# Mutating a nanobody against a cytochrome P450

The target was a cytochrome P450 from Trifolieae, possibly a single domain of it: MVHKCNIDAAFSSLNNRVGIGVCIRDEDGAYVLAKYEQFTLLCDVKIGEALGLLSALNWVHDLNLGPVEFELDSKVVVDKFHSNKGDDTELGEIVSHCRRLFFSHYNNSSVEFIRRQANDVAHSLAKAATYVASPQI

The starting nanobody, numbered sequentially rather than by an antibody scheme, was: EVQLVESGGGLVQAGGSLRLSCAASGSTANINQVGWYRQAPGKQRVVVASIIGEIFKQYSNSVKGRFTISRDNAKNTVYLQMNSLKPEDTAVYYCWLYGGLLEEYWGQGTQVTVSS

Backbone model:
């Protein structure tokens, strides 16, 4: 039994927001849960994508789902996740943290690249998160 | 459930320094972002600094190089070190914890006044 976790980030320079969408499906492809969140300052695309993976790794661990296949449409992030090479950039530090969490908390699980078209639900959630009003209350 | 207590505000002369603290109590397991906002008189509350995923720090352009955000997980406390303060930094500073679109918490605010 392997759940799938789709992750995407969306970037709105108009709203000065980054949105993160995370969607979990069961082994039969049926919806289980979703989460979305917002960053109120822009960041580089690759940084936002890596932070999306980090957010998913933290959240999904608490759900106790057994084996999980994490899927995102960022080949750069996925390639860095699988690389053994050290990388002391900001992106490298985030991905290194993702690796530590993944290898500490998950068994029989994976992080894989998928094309945007196969990631539509997570993308829609991420895009919607960019339109939520900023915390100003 | 989560309560935030800010401290460290006050009156300081331009060029001075202050350190704000925000102690969180209650369950913070779902919190993915922590940060500081400020609101100057007659203006909107705006982000000053944040930490995303415990490791990625962001700063507004007006405070980069002068302010440093940090977090002590053992004390469940968020800090803002403010150096080289300017009169335009005068505002009420709010601590902010965020777990997603439906879960955020705000402190009551602490006044920072920078005299010329």
């Amino acid at each position: 039994m392997v759940h799938k976790c789709n992750i995407d980030a969306a970037f709105s320079s108009l709203n000065n927001r980054v949105g993160i969408g995370v969607c979990i499906r069961d082994e039969d492809g049926a919806y289980v849960l979703a989460k979305y969140e917002q960053f109120t300052l822009l960041c580089d695309v690759k940084i936002g994508e890596a932070l999306g993976l980090l957010s998913a790794l933290n959240w999904v661990h608490d759900l106790n789902l057994g084996p999980v296949e994490f899927e995102l449409d960022s080949k750069v992030v996925v390639d860095k996740f699988h690389s053994n090479k050290g990388d002391d950039t900001e992106l490298g530090e985030i991905v290194s943290h993702c690796r530590r969490l993944f290898f500490s908390h998950y068994n029989n699980s994976s992080v894989e690249f998928i094309r945007r078209q196969a990631n539509d639900v997570a993308h829609s959630l991420a895009k919607a998160a960019t339109y939520v009003a900023s915390p100003q209350i | 459930e989560v309560q935030l207590v800010e401290s460290g505000g006050g009156l300081v002369q331009a060029g001075g320094s202050l350190r704000l603290s925000c102690a969180a109590s209650g369950s913070t397991a779902n919190i993915n972002q922590v940060g500081w906002y400020r609101q100057a008189p007659g203006k909107q509350r705006v982000v000053v600094a944040s930490i995303i995923g415990e490791i990625f720090k962001q700063y507004s352009n007006s405070v980069k190089g002068r302010f440093t955000i940090s977090r002590d997980n053992a004390k469940n406390t968020v800090y803002l070190q403010m150096n080289s303060l300017k009169p335009e930094d005068t505002a009420v500073y709010y601590c902010w914890l965020y777990g997603g679109l439906l879960e955020e918490y705000w402190g009551q605010g602490t006044q920072v006044t920078v005299s010329s």

All structures and binding effects here were computed, and none was measured experimentally.

## 1. Trial of I52→L/Y98→D/G100→N

Had the binder taken on I52→L/Y98→D/G100→N, the predicted result would have been a large loss of binding. Binder I52 had rested against target F39 and L51, while binder Y98 and, faintly, G100 met target E37. The variant could not be placed reliably, so repulsion between the new aspartate and E37 remained conjecture. The starting design stayed the incumbent, the best so far.

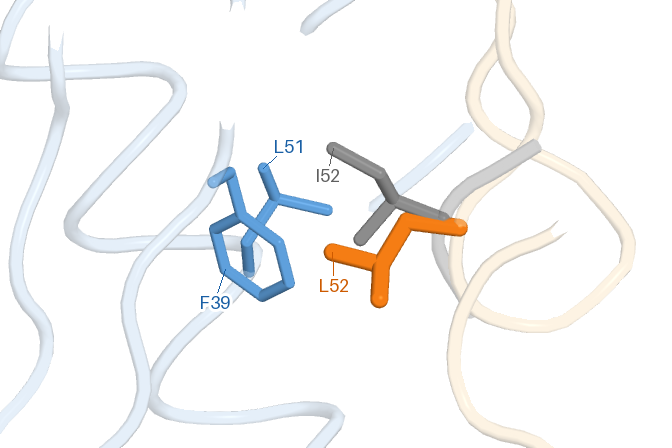
I52→L with target F39 and L51; close-ups show old side chains in gray, new ones in orange and target residues in blue. Each close-up shows one of several predicted models, with close polar atoms joined by dashes; the text goes by what most predictions agree on, which may be fewer bonds.

## 2. Trial of Y98→R/L102→N

It seemed that Y98→R/L102→N, placed in the incumbent, was favorable to predicted binding. The binder shifted, and in CDR3 the previously unengaged position 102 now hydrogen-bonded to the backbone of target Y36 and Q38. Binder R98 kept tyrosine's bond to the Q38 backbone and added one to target T40, despite approaching positively charged target R17. Polar side chains plausibly suited this strand's available backbone groups. The pair was carried forward.

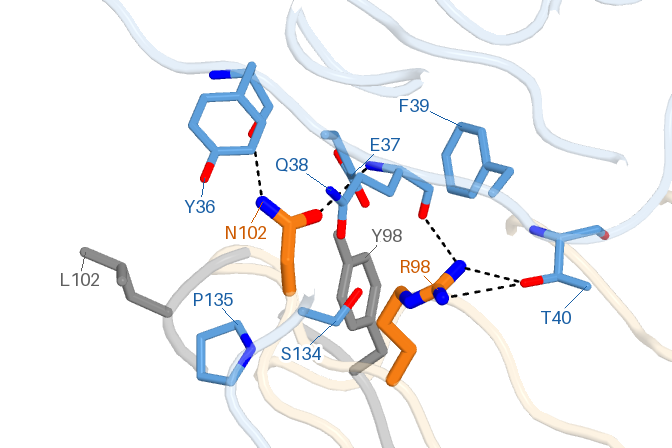
Y98→R/L102→N with target Y36 through T40, S134 and P135.

## 3. Trial of I55→T/Q58→P/L101→G

With I55→T/Q58→P/L101→G, binding was expected to stay roughly level with the incumbent. In CDR2, T55 gave up isoleucine's contacts with target L54, I94 and H97, and P58 kept target L41 but lost a hydrogen bond to L42. Binder position 101 remained peripheral. A new salt bridge from binder E54 to target R100 may have compensated. The incumbent stood.

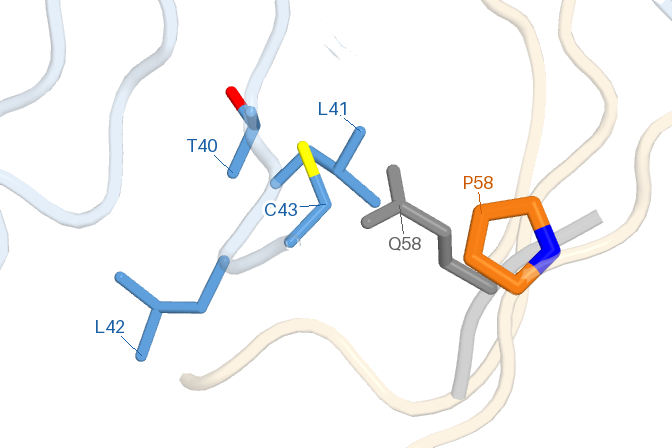
Q58→P with target T40 through C43.

## 4. Trial of Q33→Y/Y59→W/E103→R/E104→V

When it came to Q33→Y/Y59→W/E103→R/E104→V, predicted binding got much worse. The binder moved, and its Y33 retained the main contacts of glutamine while W59 only grazed target L41. In CDR3, R103 let go of target I137, and V104 lost the backbone pairing with target P135 and I137. Loosening this hold on the target's tail was a plausible cost. The variant was discarded.

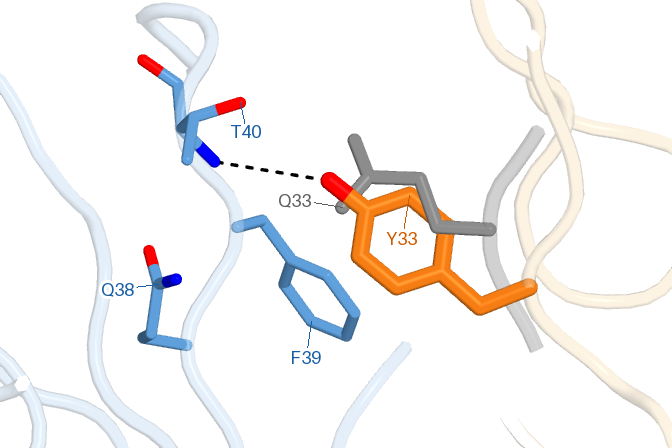
Q33→Y with target Q38, F39 and T40.

## 5. Trial of Q58→H/Y59→I/E104→I

Giving the binder Q58→H/Y59→I/E104→I brought a steep predicted loss of binding. Binder Q58 had held target L41 and L42, Y59 had been free, and E104 had paired with the tail. No dependable complex emerged, though β-branched residues at binder 104 had now accompanied both this setback and the last. The incumbent remained.

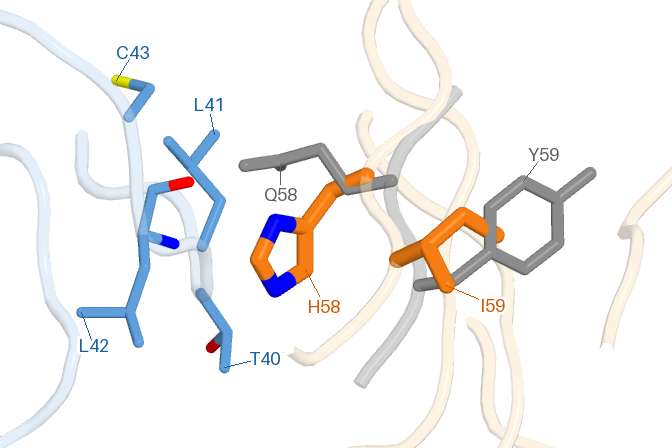
Q58→H/Y59→I with target T40 through C43.

## 6. Trial of I55→F/R98→K/L101→M/E103→Y

In the model, I55→F/R98→K/L101→M/E103→Y seemed strongly unfavorable to binding. Binder F55 added target E93 to its contacts, Y103 added P135, and M101 stayed marginal. However, binder F56 lost target L51. Lysine at binder 98, lacking arginine's branched set of donors, bonded only to target Q38, and binder N102 lost its bond to target Y36. The thinner polar network probably outweighed the aromatic gains, and nothing was kept.

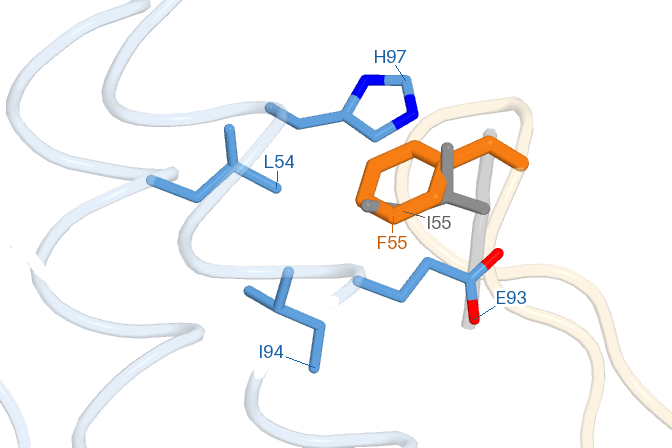
I55→F with target L54, E93, I94 and H97.

## 7. Trial of Q33→N/F56→M/R98→H/N102→G

Once Q33→N/F56→M/R98→H/N102→G was considered, binding was expected to fall sharply. Binder F56 had nestled among target C43, I47, L51, E90 and I94, a largely hydrophobic patch suited to a ring. The other replaced residues had all hydrogen-bonded to the target's Y36–T40 strand. Without a trustworthy pose, their effects could not be separated. The incumbent held.

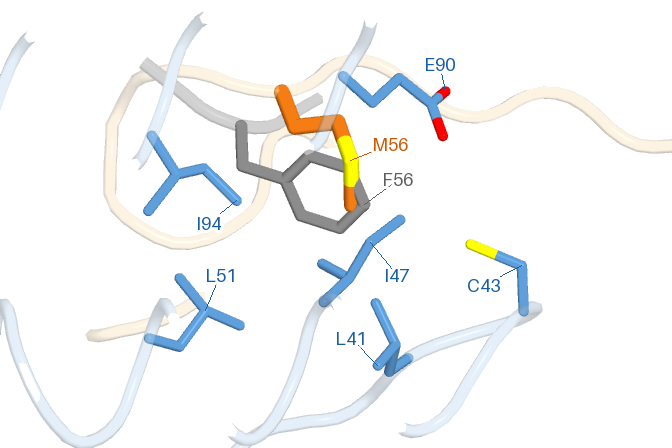
F56→M with target L41, C43, I47, L51, E90 and I94.

## 8. Trial of I55→F/N102→S

As for I55→F/N102→S, modelled binding got far worse. Binder F55 again reached target E93 while its neighbor F56 lost target L51, suggesting crowding. Binder S102 made no lasting contact, and R98 lost its bond to the target Q38 backbone. Serine was perhaps too short to replace asparagine's amide. Both mutations were dropped.

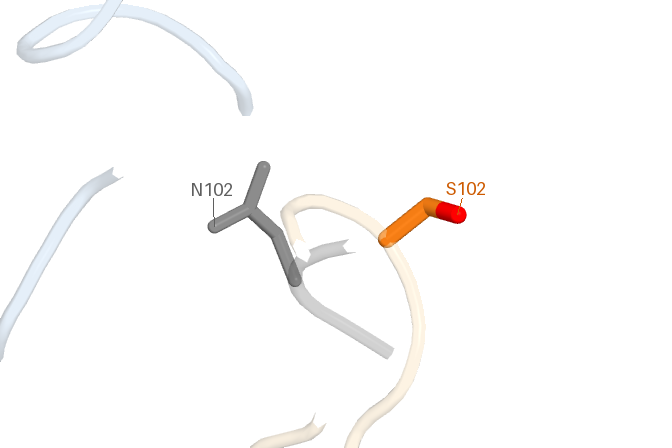
N102→S, with the old binder laid onto the new pose and no target residue near enough to draw.

## 9. Trial of Y59→F/N102→S

Had the binder adopted Y59→F/N102→S, a large loss of binding would have followed, by prediction. Binder F59 merely brushed target L42, while S102 left the strand for target A133. Binder R98 again lost its backbone bond. This recurrence without F55 pointed toward serine, although it was never tested alone. The incumbent was unchanged.

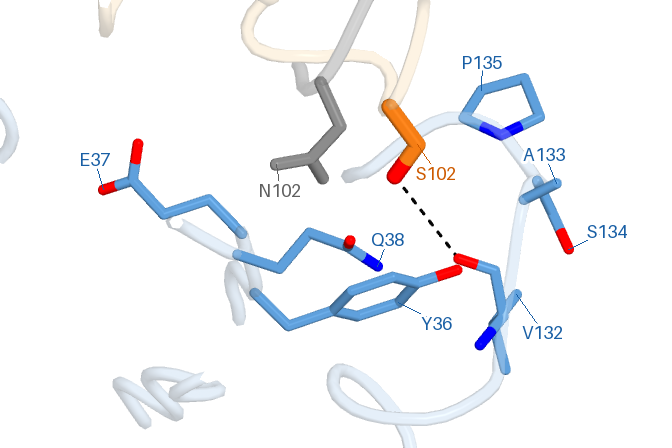
N102→S with target Y36 through Q38 and V132 through P135.

## 10. Trial of N32→R/I55→T/Y105→R

Placed in the incumbent, N32→R/I55→T/Y105→R appeared favorable to predicted binding. In CDR1, R32 exchanged asparagine's contact with target F39 for a salt bridge to E37 and contact with N58, despite nearby target K35. Binder R105 kept tyrosine's contact with target I137. Binder T55 made little contact, and the bridge from binder E54 to target R100 reappeared. Since T55 had featured in a neutral variant, the E37 bridge was a plausible but unisolated contributor. This became the incumbent.

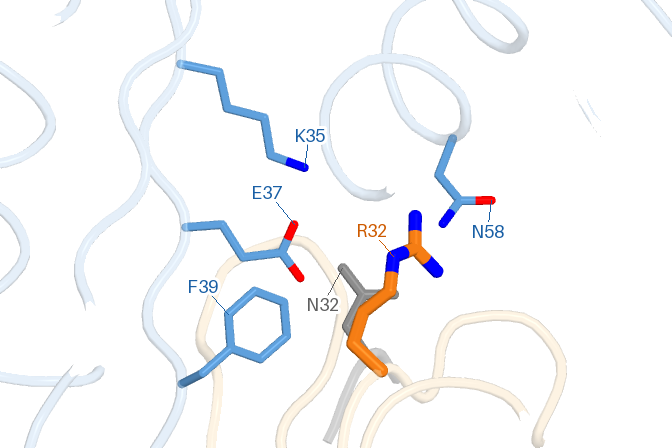
N32→R with target K35, E37, F39 and N58.

## 11. Trial of I52→P/E104→R/R105→T

With I52→P/E104→R/R105→T, binding was expected to decrease greatly. Binder I52 had covered target F39 and L51, while E104 and R105 had held the tail. The variant found no reliable placement. Proline might have distorted CDR2, or reversing the charge at binder 104 might have disturbed the tail pairing. The incumbent stayed.

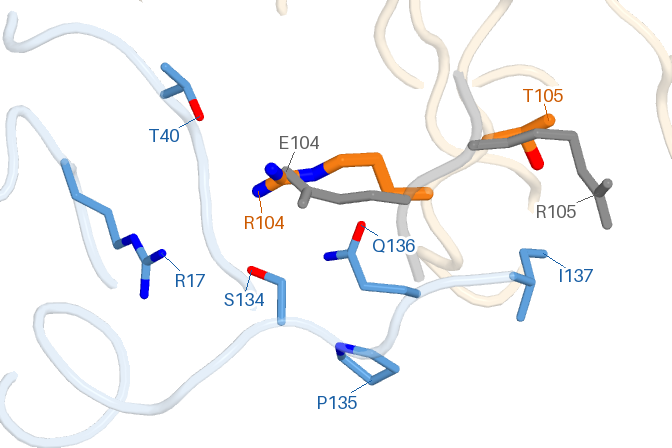
E104→R/R105→T, laid onto the earlier design's pose, with target R17, T40 and S134 through I137.

## 12. Trial of T55→I/R98→Y/N102→L

When it came to T55→I/R98→Y/N102→L, predicted binding dropped steeply. These reversions removed the binder side chains that bonded to target Y36, Q38, T40 and S134, and no credible pose remained. Only R32 and R105 distinguished this binder from the start, so they apparently could not carry the interface themselves. The reversions were rejected.

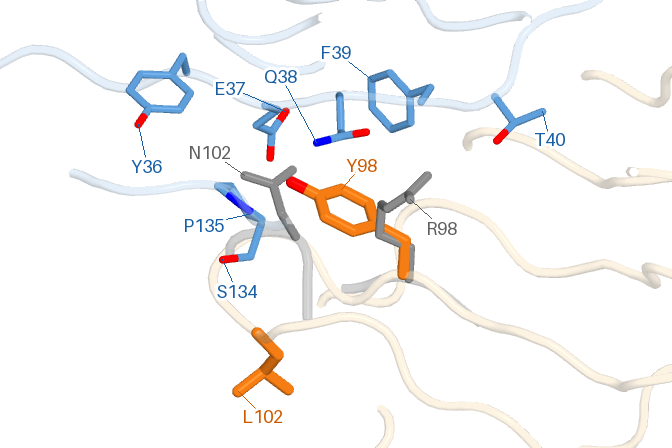
R98→Y/N102→L with target Y36 through T40, S134 and P135.

## 13. Trial of G53→S/E54→D/L101→F/E104→D

Introducing G53→S/E54→D/L101→F/E104→D resulted in a large computed loss of binding. Binder S53 reached target L54, and F101 reached target K35, but both shortened acids withdrew. Binder D54 lost target H97 and R100, while D104 only skimmed the tail. Keeping the charge without glutamate's reach was apparently insufficient. None of these was retained.

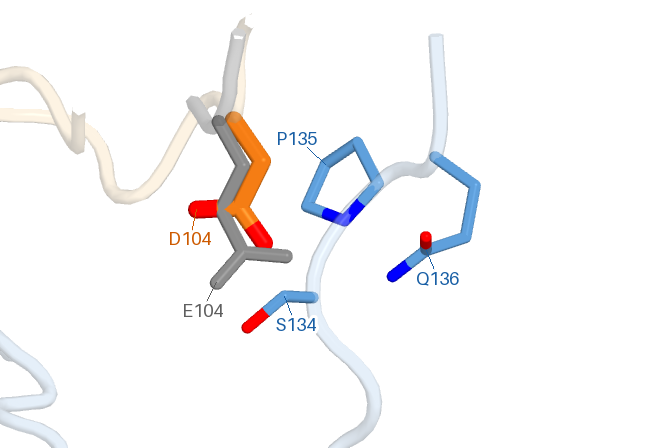
E104→D with target S134, P135 and Q136.

## 14. Trial of R32→K/K57→P/R98→L/N102→L

It seemed that R32→K/K57→P/R98→L/N102→L was highly unfavorable to modelled binding. Binder K32 preserved the bridge to target E37, and position 57 stayed peripheral. Leucine side chains cannot hydrogen-bond, however, and binder positions 98 and 102 lost their bonds to the strand, the likeliest cost. The pose shifted, and binder E54 lost its salt bridge. The incumbent survived.

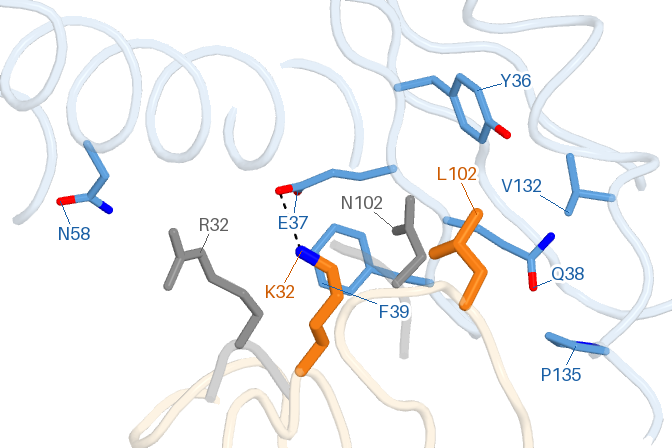
R32→K/N102→L with target Y36 through F39, N58, V132 and P135.

## 15. Trial of T28→I/G53→L/T55→I/Q58→P

Once T28→I/G53→L/T55→I/Q58→P was considered, binding was expected to increase over the incumbent. Binder L53 settled against target F39, L54 and S55, where glycine had offered nothing. Binder I55 regained target I94, P58 kept target L41 without glutamine's hydrogen bonds, and I28 stayed clear. Binder R98 gained bonds to target Q38, while E54 lost its bridge. Added hydrophobic burial plausibly helped, though no mutation was isolated. All were kept.

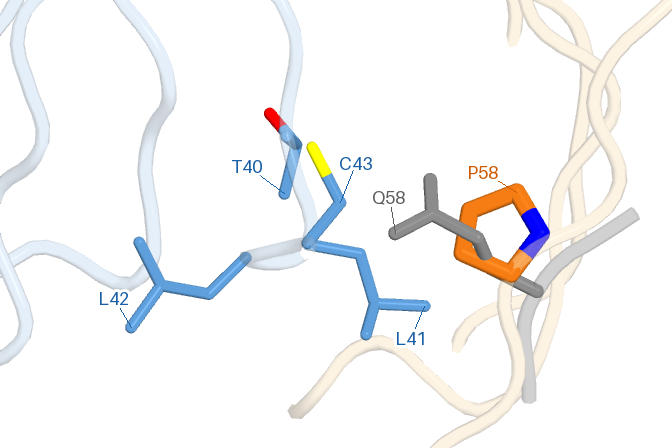
Q58→P with target T40 through C43.

## What the predictions favored

The best design came from trial 15, with a confidently modelled interface and far better predicted binding than the start: EVQLVESGGGLVQAGGSLRLSCAASGSIANIRQVGWYRQAPGKQRVVVASIILEIFKPYSNSVKGRFTISRDNAKNTVYLQMNSLKPEDTAVYYCWLRGGLNEERWGQGTQVTVSS

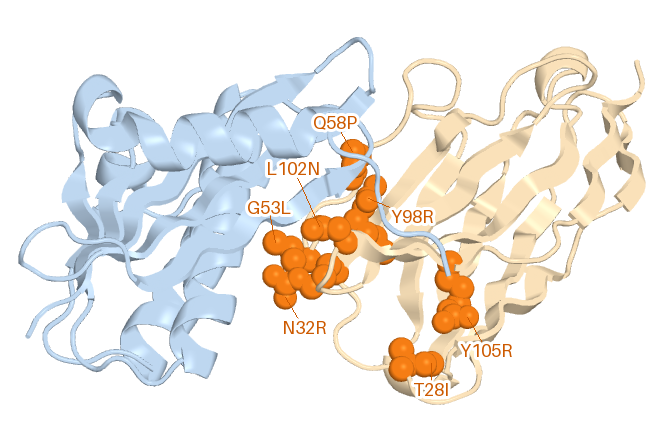
The final complex, with the target pale blue, the binder pale orange and side chains differing from the start as orange spheres.

The predictions favored polar partners for the target's Y36–T40 strand: binder Q33, R98 and N102 for hydrogen bonds, and a positive residue at binder 32 for target E37. The hydrophobic surface around target F39, L51, L54 and I94 suited binder I52, L53 and F56. The target's S134–I137 tail suited binder E104, flanked by E103 and R105.

Binder positions 55 and 58 were more flexible, with isoleucine or threonine at the former and glutamine or proline at the latter. The changes to avoid were phenylalanine at binder 55 and replacements of I52, R98, N102 or E104, although each was tested only alongside other mutations.